Substitutions in an antibody Fv against a Hoeflea protein

The target is a putative transcriptional regulator from unclassified Hoeflea, possibly a single domain of it.

Target sequence: MMKMNSAVKVFSVLAHEGRVQLLQTLVQAGDKGSSVSALADAIGQNLKTVSAQLLLMADAELVIARREGKQMIYCAQYETLGALFSFIMHDCCGGNEDLRRTVQRVCKC

Starting heavy and light variable domains, each numbered sequentially: VH: QVQLVQSGAEVKKPGASVKVSCKASGYPTNLRLIHWVRQAPGQGLEWMGEIDSTTGKTNYNEKFKSRVTMTRDTSTSTVYMELSSLRSEDTAVYYCARLPVEYILNLWGQGTTVTVSS VL: DIQMTQSPSSLSASVGDRVTITCRASQGIDDLLAWYQQKPGKAPKLLIYSADLLRTGVPSRFSGSGSGTDFTFTISSLQPEDIATYYCQQTYDGSLTFGQGTKLEIK

In silico complex, binder last:
């Protein structure tokens, strides 16, 4: 179960347009993932900037990497996202059923 | 916050094997690439190899390839490093570390002291 | 493998001094170099990556520079808590080679 300080860290890292764009790109890529060069192309940023953003996100456990041959492939860490949403729905806010149902309806999930 | 928690200190005789564990404690528990790095007393850091904690795929430093085996247990979020045919030169602190971006090690276990003596 | 040569191997300085450590790679590694601090009995701690980027929470007295083969790590004003051994590491490829370390002591 995610603790308050971990949730705040994730929120603070995601409070940045470029990092949200990176997360969106990684989620859309799914398990296939993306290289740093492909991410840089996708969001229109240089490699050093993207690498720095990825490390900030990794320190908050929002990204994970695997090796494919000589290449590093990055994916979104869905476990962290799931834990964050669970924190919002239950741990922060008393498990409010109206909140949970509203989110489900708005997301058409 | 996730932490890497390693097994306790070991004392071994030459020729024996040692198996060190590294558990992802806290959240998240799936960290994928875990590396092992050792440090002999008064010496620098030496990379031993990596394991993908999800698939079990390994890449070993050629220096250790004939003596090292890395494995994982996904149900306990634990990886293991086993070093066989121990010699006194293998006396060191053994660290596990997570590689999340490029080849940067951002999260380290506390280290496991292995002493090899007669 | 890419060899990393660190200089000096040990260094004594006074509180307030500017401290400089160098690291040379055996081949070009662009700016893909990290610096770690290791205090006695502790695991290494990442301070700097991509040659000059400070990890969040690292004091600004620490800095790095360089590209290609020659890199520099600097402490602008040495503090007592900076006693440690410092390591460079190439982050260019998966062989993860480290410099041999620089032991920093206070006079």
């Amino acid at each position: 179960m995610m603790k308050m300080n971990s949730a705040v860290k994730v929120f603070s890292v995601l409070a940045h347009e470029g990092r949200v764009q990176l997360l969106q790109t990684l989620v859309q890529a799914g398990d296939k993932g993306s290289s740093v060069s492909a991410l840089a192309d996708a969001i229109g940023q240089n490699l050093k900037t993207v690498s720095a953003q990825l490390l900030l996100m990794a320190d908050a456990e929002l990204v994970i990497a695997r090796r494919e041959g000589k290449q590093m492939i990055y994916c979104a860490q869905y476990e962290t996202l799931g834990a964050l949403f669970s924190f919002i729905m239950h741990d922060c806010c008393g498990g409010n059923e109206d909140l949970r149902r509203t989110v489900q309806r708005v997301c058409k999930c | 916050q996730v932490q890497l928690v390693q097994s306790g200190a070991e004392v071994k005789k030459p020729g024996a094997s040692v198996k060190v564990s590294c558990k992802a404690s806290g959240y998240p528990t799936n960290l994928r690439l875990i590396h092992w790095v050792r440090q002999a007393p008064g010496q620098g850091l030496e990379w031993m190899g990596e394991i993908d904690s999800t698939t079990g795929k390994t890449n070993y430093n050629e220096k250790f390839k004939s003596r090292v085996t890395m494995t994982r247990d996904t149900s306990t979020s634990t990886v293991y490093m086993e070093l066989s045919s121990l010699r006194s030169e293998d006396t060191a602190v053994y660290y596990c570390a997570r590689l999340p971006v490029e080849y940067i090690l951002n999260l380290w276990g506390q280290g496991t002291t292995v002493t090899v003596s007669s | 493998d890419i060899q990393m040569t660190q200089s000096p191997s040990s260094l004594s300085a006074s509180v307030g001094d500017r401290v400089t450590i160098t690291c040379r790679a055996s081949q070009g590694i662009d700016d893909l170099l990290a610096w770690y601090q290791q205090k006695p009995g502790k695991a290494p701690k990442l301070l700097i990556y991509s040659a000059d980027l400070l990890r969040t929470g690292v004091p600004s007295r620490f800095s790095g520079s360089g590209s290609g083969t020659d890199f520099t790590f600097t402490i602008s004003s040495l503090q007592p808590e900076d006693i440690a051994t410092y390591y460079c590491q190439q982050t260019y490829d998966g062989s993860l080679t480290f410099g041999q370390g620089t032991k920093l002591e206070i006079k």

None of these antibodies has been made or assayed, and all structures and binding effects are computed.

According to the prediction, light Tyr49Trp/Leu53Tyr binds the target less well than the starting design. Framework Trp49 keeps the tyrosine's contacts with target Ala52 and Leu55 and adds Ser51, while CDR-L2 position 53 trades target Lys48 for Ala52. Two enlarged side chains may crowd this helix, and the starting design remains the current lead.

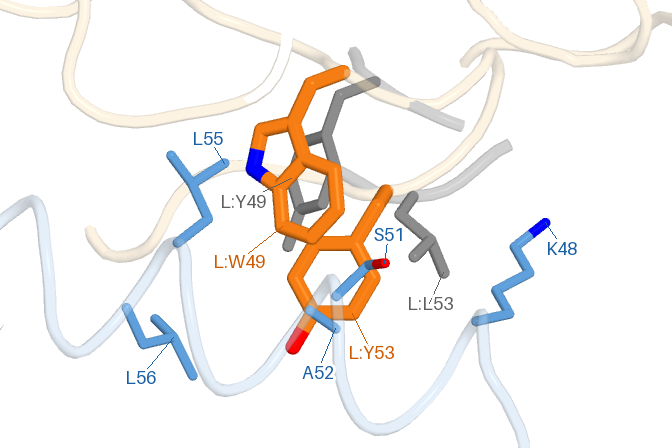
Light Tyr49Trp/Leu53Tyr near target Lys48, Ala52 and Leu55, with old side chains gray, new ones orange and target residues blue. Here and below, any dashes link polar atoms that lie close in one sampled model; the text counts only contacts that most of the models share.

Light Gly94Pro is predicted to be an affinity-enhancing substitution. The CDR-L3 glycine only grazes target Arg67, whereas proline rests against Arg67 and Lys70. Light Asp93 also gains a salt bridge to that lysine, and heavy Leu99 reaches target Met72. Proline restricts the backbone and may hold the loop in a useful shape. This variant becomes the current lead.

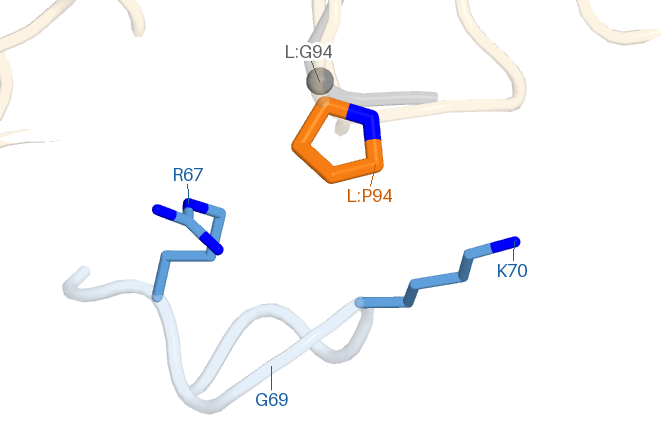
Light Gly94Pro beside target Arg67, Gly69 and Lys70.

Heavy Leu31Lys/Pro100Ala helps binding in the model. In CDR-H1, lysine turns a faint contact with target Glu61 into a salt bridge. In CDR-H3, alanine sits more loosely against target Ala58 than proline does, and heavy Arg98 gains a hydrogen bond to the Ala58 backbone. Either charge pairing or extra room could explain the gain, and both substitutions are carried forward.

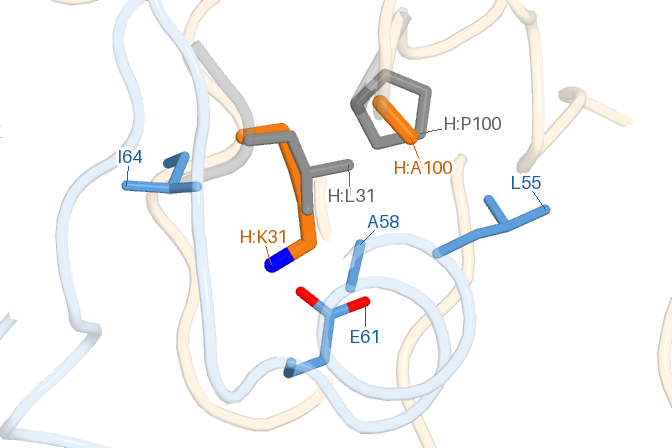
Heavy Leu31Lys/Pro100Ala with target Leu55, Ala58, Glu61 and Ile64.

Introducing heavy Leu107Ile/light Thr56Ile leaves predicted affinity about unchanged. Light Ile56 makes a fuller hydrophobic contact with target Leu56, while heavy Ile107 just brushes target Glu61. These additions appear to be worth little, and neither is kept.

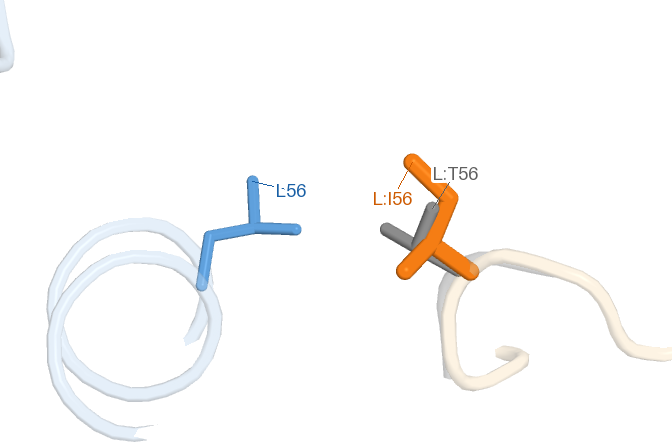
Light Thr56Ile next to target Leu56.

For heavy Arg98Val/Tyr103Val, predicted affinity falls sharply relative to the current lead. In the lead, heavy Arg98 bonds to target Glu61 and the Ala58 backbone, while heavy Tyr103 lies against target Arg67 and Met72 and hydrogen-bonds to the Lys70 backbone. Short, nonpolar valines could supply none of those bonds. The variant cannot be placed reliably on the target, so its contacts are unknown, and it is dropped.

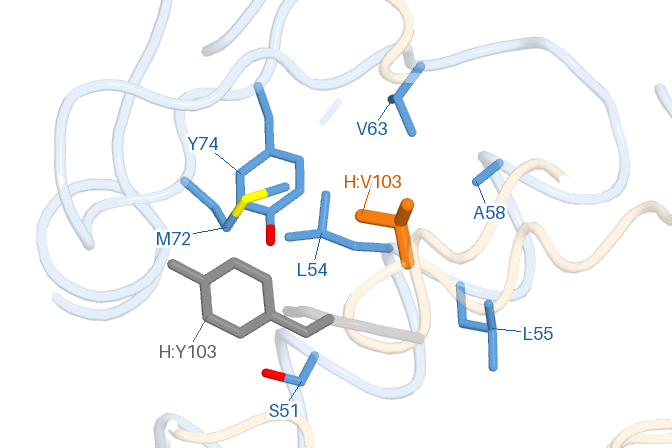
Heavy Tyr103Val laid onto the earlier design's pose, with target Leu55, Met72 and Tyr74 among the residues drawn.

The heavy Glu102Phe/light Asp52Val variant is predicted to bind far more weakly than the current lead. Heavy Phe102 keeps a backbone hydrogen bond to target Tyr74 but exchanges the bond to Ser51 for contact with Val36. Light Val52 gives up a salt bridge to target Lys48, and light Ser50 loses its hydrogen bond to that lysine. The new hydrophobic contact seemingly cannot replace the polar ones, and the lead stands.

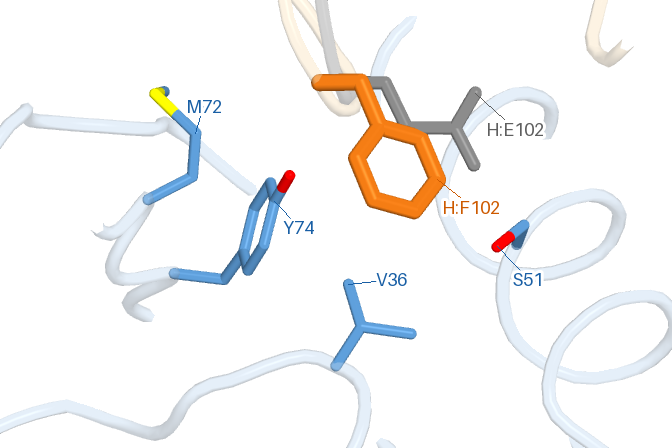
Heavy Glu102Phe among target Val36, Ser51, Met72 and Tyr74.

Heavy Ala100Ile/light Thr56Ile is strongly affinity-reducing in the model and is set aside. Heavy Ile100 presses against target Ala58, and heavy Arg98 loses its bond to that residue's backbone. Light Ile56 again meets target Leu56, as it did in a neutral variant, so suspicion falls on heavy position 100. The Arg98 bond is present with alanine there but absent with proline or isoleucine, suggesting that space is tight.

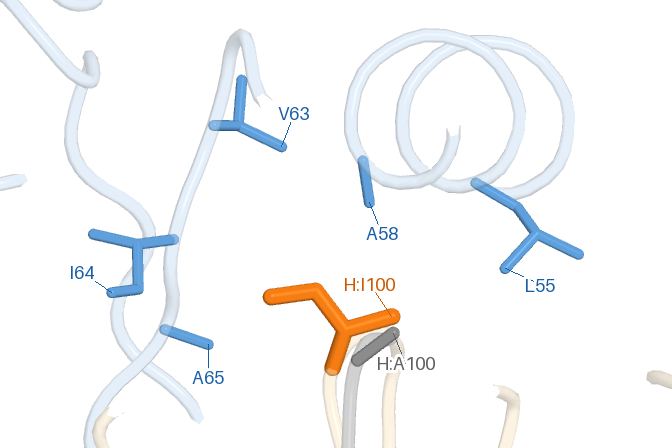
Heavy Ala100Ile facing target Leu55, Ala58 and Ala65.

Heavy Leu33Phe is predicted to hinder binding greatly. The CDR-H1 leucine fits against target Ala65, Arg66, Arg67 and Met72, whereas phenylalanine retains only the arginines. Heavy Arg98 again loses its bond to target Ala58. The rigid ring probably fits this strand poorly, and leucine stays.

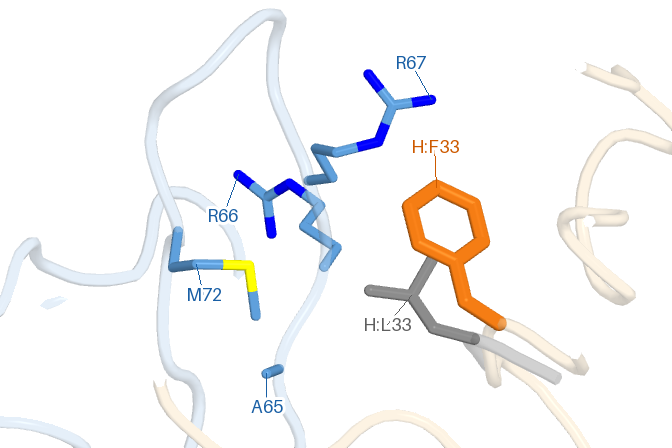
Heavy Leu33Phe against target Ala65, Arg66, Arg67 and Met72.

Introducing heavy Glu50Tyr/Leu107Tyr greatly decreases predicted affinity. Tyrosine cannot form the salt bridge that Glu50, in CDR-H2, makes with target Arg67, while heavy Leu107 has no stable target contact to lose. The lost charge is a plausible cause, but the modelled complex is too uncertain to separate it from added bulk. Neither substitution is retained.

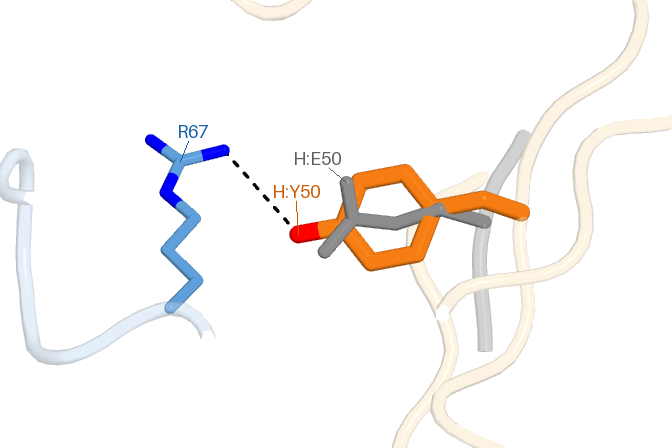
Heavy Glu50Tyr near target Arg67.

For heavy Tyr103Phe, computed affinity stays about level. Removing the hydroxyl costs the hydrogen bond to the backbone of target Lys70, but the ring still lies against Arg67, Lys70 and Met72. That bond appears dispensable while the ring remains. With nothing gained, the lead keeps tyrosine.

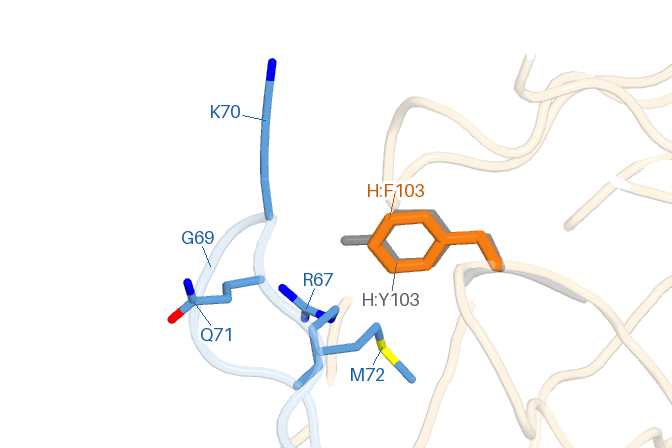
Heavy Tyr103Phe beside target Arg67, Lys70 and Met72.

According to the prediction, heavy Tyr27Met/light Asp52Tyr binds much like the current lead, and it is not adopted. Methionine preserves the CDR-H1 contacts with target Glu79 and Ala83. Light Tyr52 loses the salt bridge to target Lys48, and the light Ser50 hydrogen bond goes too. The same losses accompanied Glu102Phe/Asp52Val, which hints that heavy Glu102 mattered more in that pair.

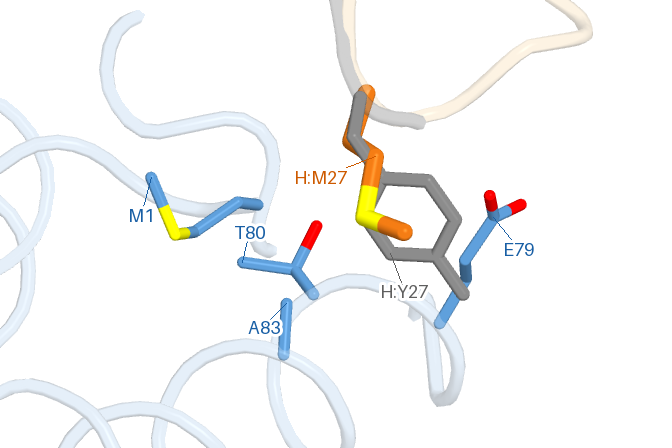
Heavy Tyr27Met near target Glu79, Thr80 and Ala83.

Heavy Thr29Ser is affinity-neutral in the model. Neither side chain holds a consistent target contact at this CDR-H1 position, so removing a methyl group would be expected to matter little. Threonine stays.

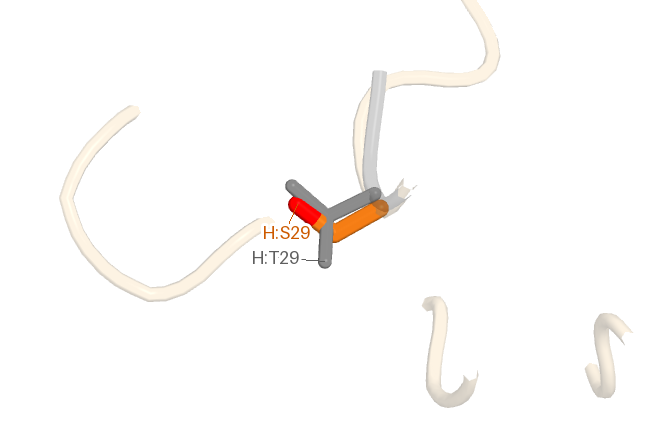
Heavy Thr29Ser, with no target residue close enough to draw.

Heavy Val101Leu is predicted to hinder binding. Both side chains nestle among target Ser51, Leu54, Leu55 and Tyr74, but with leucine the neighboring heavy Glu102 loses its hydrogen bond to Ser51. Valine may already fill this largely hydrophobic site, so that a longer side chain nudges CDR-H3 out of place. The lead keeps valine.

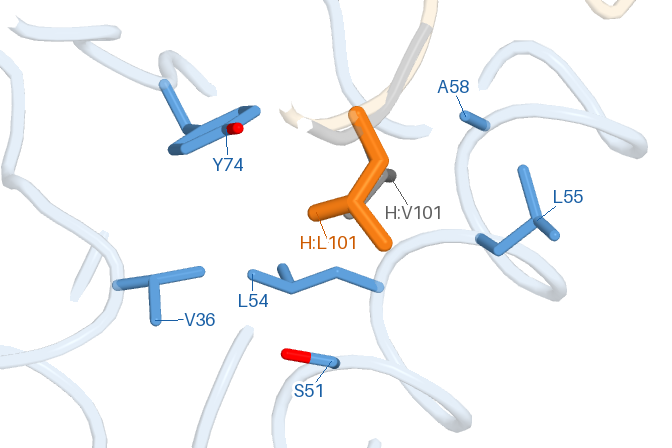
Heavy Val101Leu among target Ser51, Leu54, Leu55 and Tyr74.

Introducing heavy Asn59Lys leaves modelled affinity essentially unchanged. Both residues only skim target Arg67 from CDR-H2, perhaps too lightly for the added positive charge to matter. The substitution is not kept.

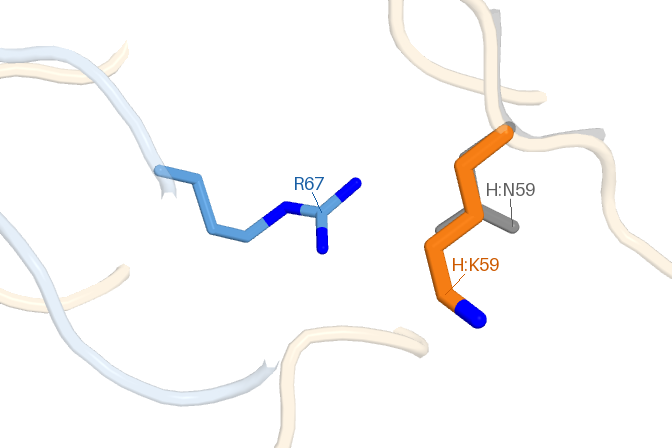
Heavy Asn59Lys near target Arg67.

For heavy Pro28Ala/Tyr103Arg, predicted affinity holds roughly steady. Heavy Ala28 still touches target Glu61. Heavy Arg103 keeps the Lys70 backbone bond and the Met72 contact on the target but loses Arg67, while heavy Gln1 gains hydrogen bonds near the target's N-terminus. Gains and losses may cancel, and the lead is unchanged.

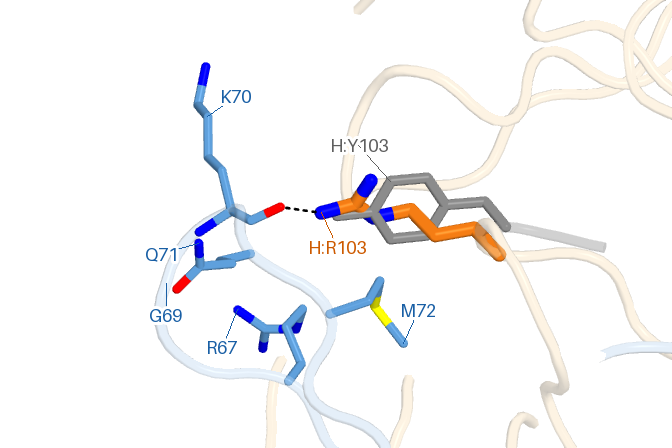
Heavy Tyr103Arg beside target Arg67, Lys70 and Met72.

The heavy Pro28Val/light Leu32Lys variant is predicted to bind better than the current lead and replaces it. Heavy Val28 touches target Glu61 just as proline does, and light position 32 has no stable target contact before or after. Nearby, heavy Tyr27 shifts from target Glu79 toward Met2 and Thr80, and heavy Gln1 meets target Lys3. CDR-H1 may be settling differently, but the contacts do not show which substitution helps.

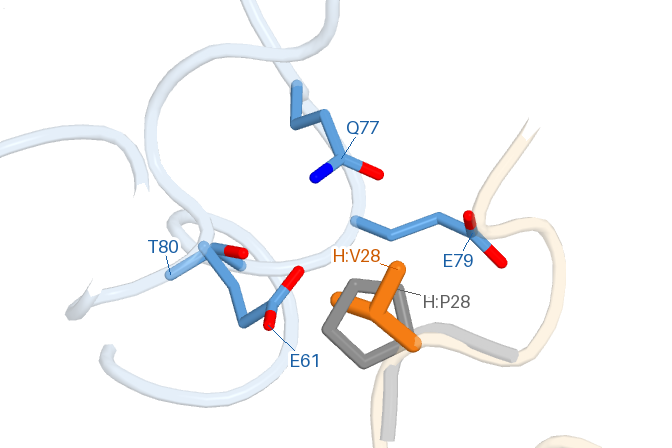
Heavy Pro28Val with target Glu61, Gln77, Glu79 and Thr80.

Heavy Leu33Phe/Arg98His is affinity-reducing in the prediction and is discarded. Phenylalanine again loses target Ala65 and Met72. Histidine, shorter than arginine and mostly uncharged, keeps neither the salt bridge to target Glu61 nor the bond to Ala58. Since Leu33Phe alone was unfavorable in an earlier lead, the histidine's share is unclear.

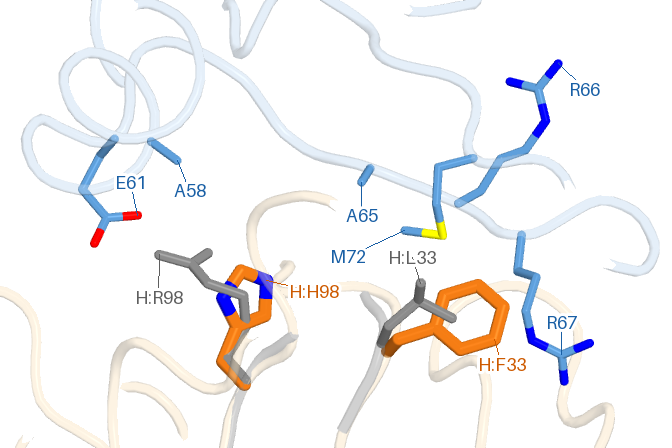
Heavy Leu33Phe/Arg98His with target Ala58, Glu61, Ala65, Arg66, Arg67 and Met72.

Heavy Thr29Ser/Tyr103Phe is roughly binding-neutral in the model, as each substitution was alone, and is not adopted. Heavy Ser29 gains a hydrogen bond to target Glu79. Heavy Phe103 keeps the ring contacts but gives up the bond to target Lys70, which also loses its salt bridge to light Asp93.

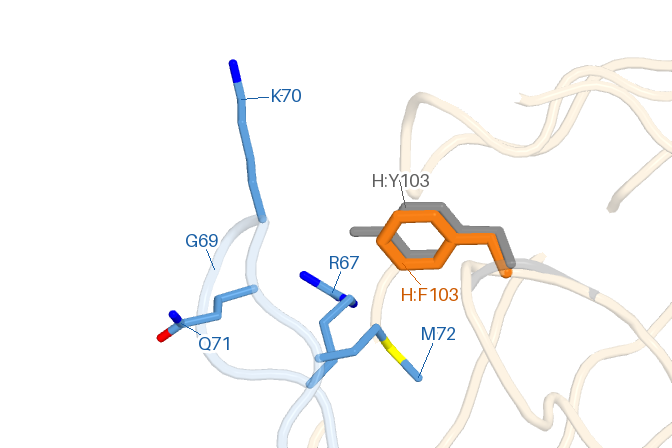
Heavy Tyr103Phe with target Arg67, Lys70 and Met72.

The best design overall carries heavy Pro28Val/Leu31Lys/Pro100Ala and light Leu32Lys/Gly94Pro. It is predicted to bind far better than the starting design, and its interface is modelled with confidence.

Final sequences: VH: QVQLVQSGAEVKKPGASVKVSCKASGYVTNKRLIHWVRQAPGQGLEWMGEIDSTTGKTNYNEKFKSRVTMTRDTSTSTVYMELSSLRSEDTAVYYCARLAVEYILNLWGQGTTVTVSS VL: DIQMTQSPSSLSASVGDRVTITCRASQGIDDKLAWYQQKPGKAPKLLIYSADLLRTGVPSRFSGSGSGTDFTFTISSLQPEDIATYYCQQTYDPSLTFGQGTKLEIK

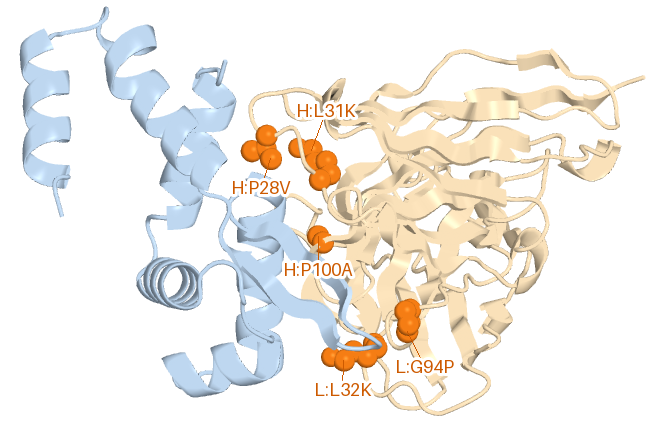
The final complex, with the target pale blue, the binder pale orange and side chains that differ from the start as orange spheres.

Against this target, the predictions favor a closely fitted hydrophobic center. Heavy Val101 suits the site formed by target Leu54, Leu55 and Tyr74, heavy Leu33 fits against target Ala65 and Met72, and a small residue appears best at heavy position 100. Larger side chains at these positions are best avoided, as is enlarging light Tyr49 and Leu53 together.

Around that center, the predictions favor complementary charges and hydrogen bonds: heavy Lys31 and Arg98 at target Glu61, heavy Glu50 at target Arg67, and heavy Glu102 at target Ser51. Variants replacing any of the last three fare worse, though always with a second substitution present. Light Asp31 and Asp52 pair with target Lys48, although Asp52 looks replaceable, and light Arg55 pairs with target Asp59.

At target Arg67 and Lys70, the models favor proline at light position 94. Heavy position 103 accepts a large side chain such as tyrosine, phenylalanine or, apparently, arginine. Heavy Val28 and light Lys32 are supported only as a pair, and the substitutions tried at heavy positions 29 and 59 offer no predicted gain.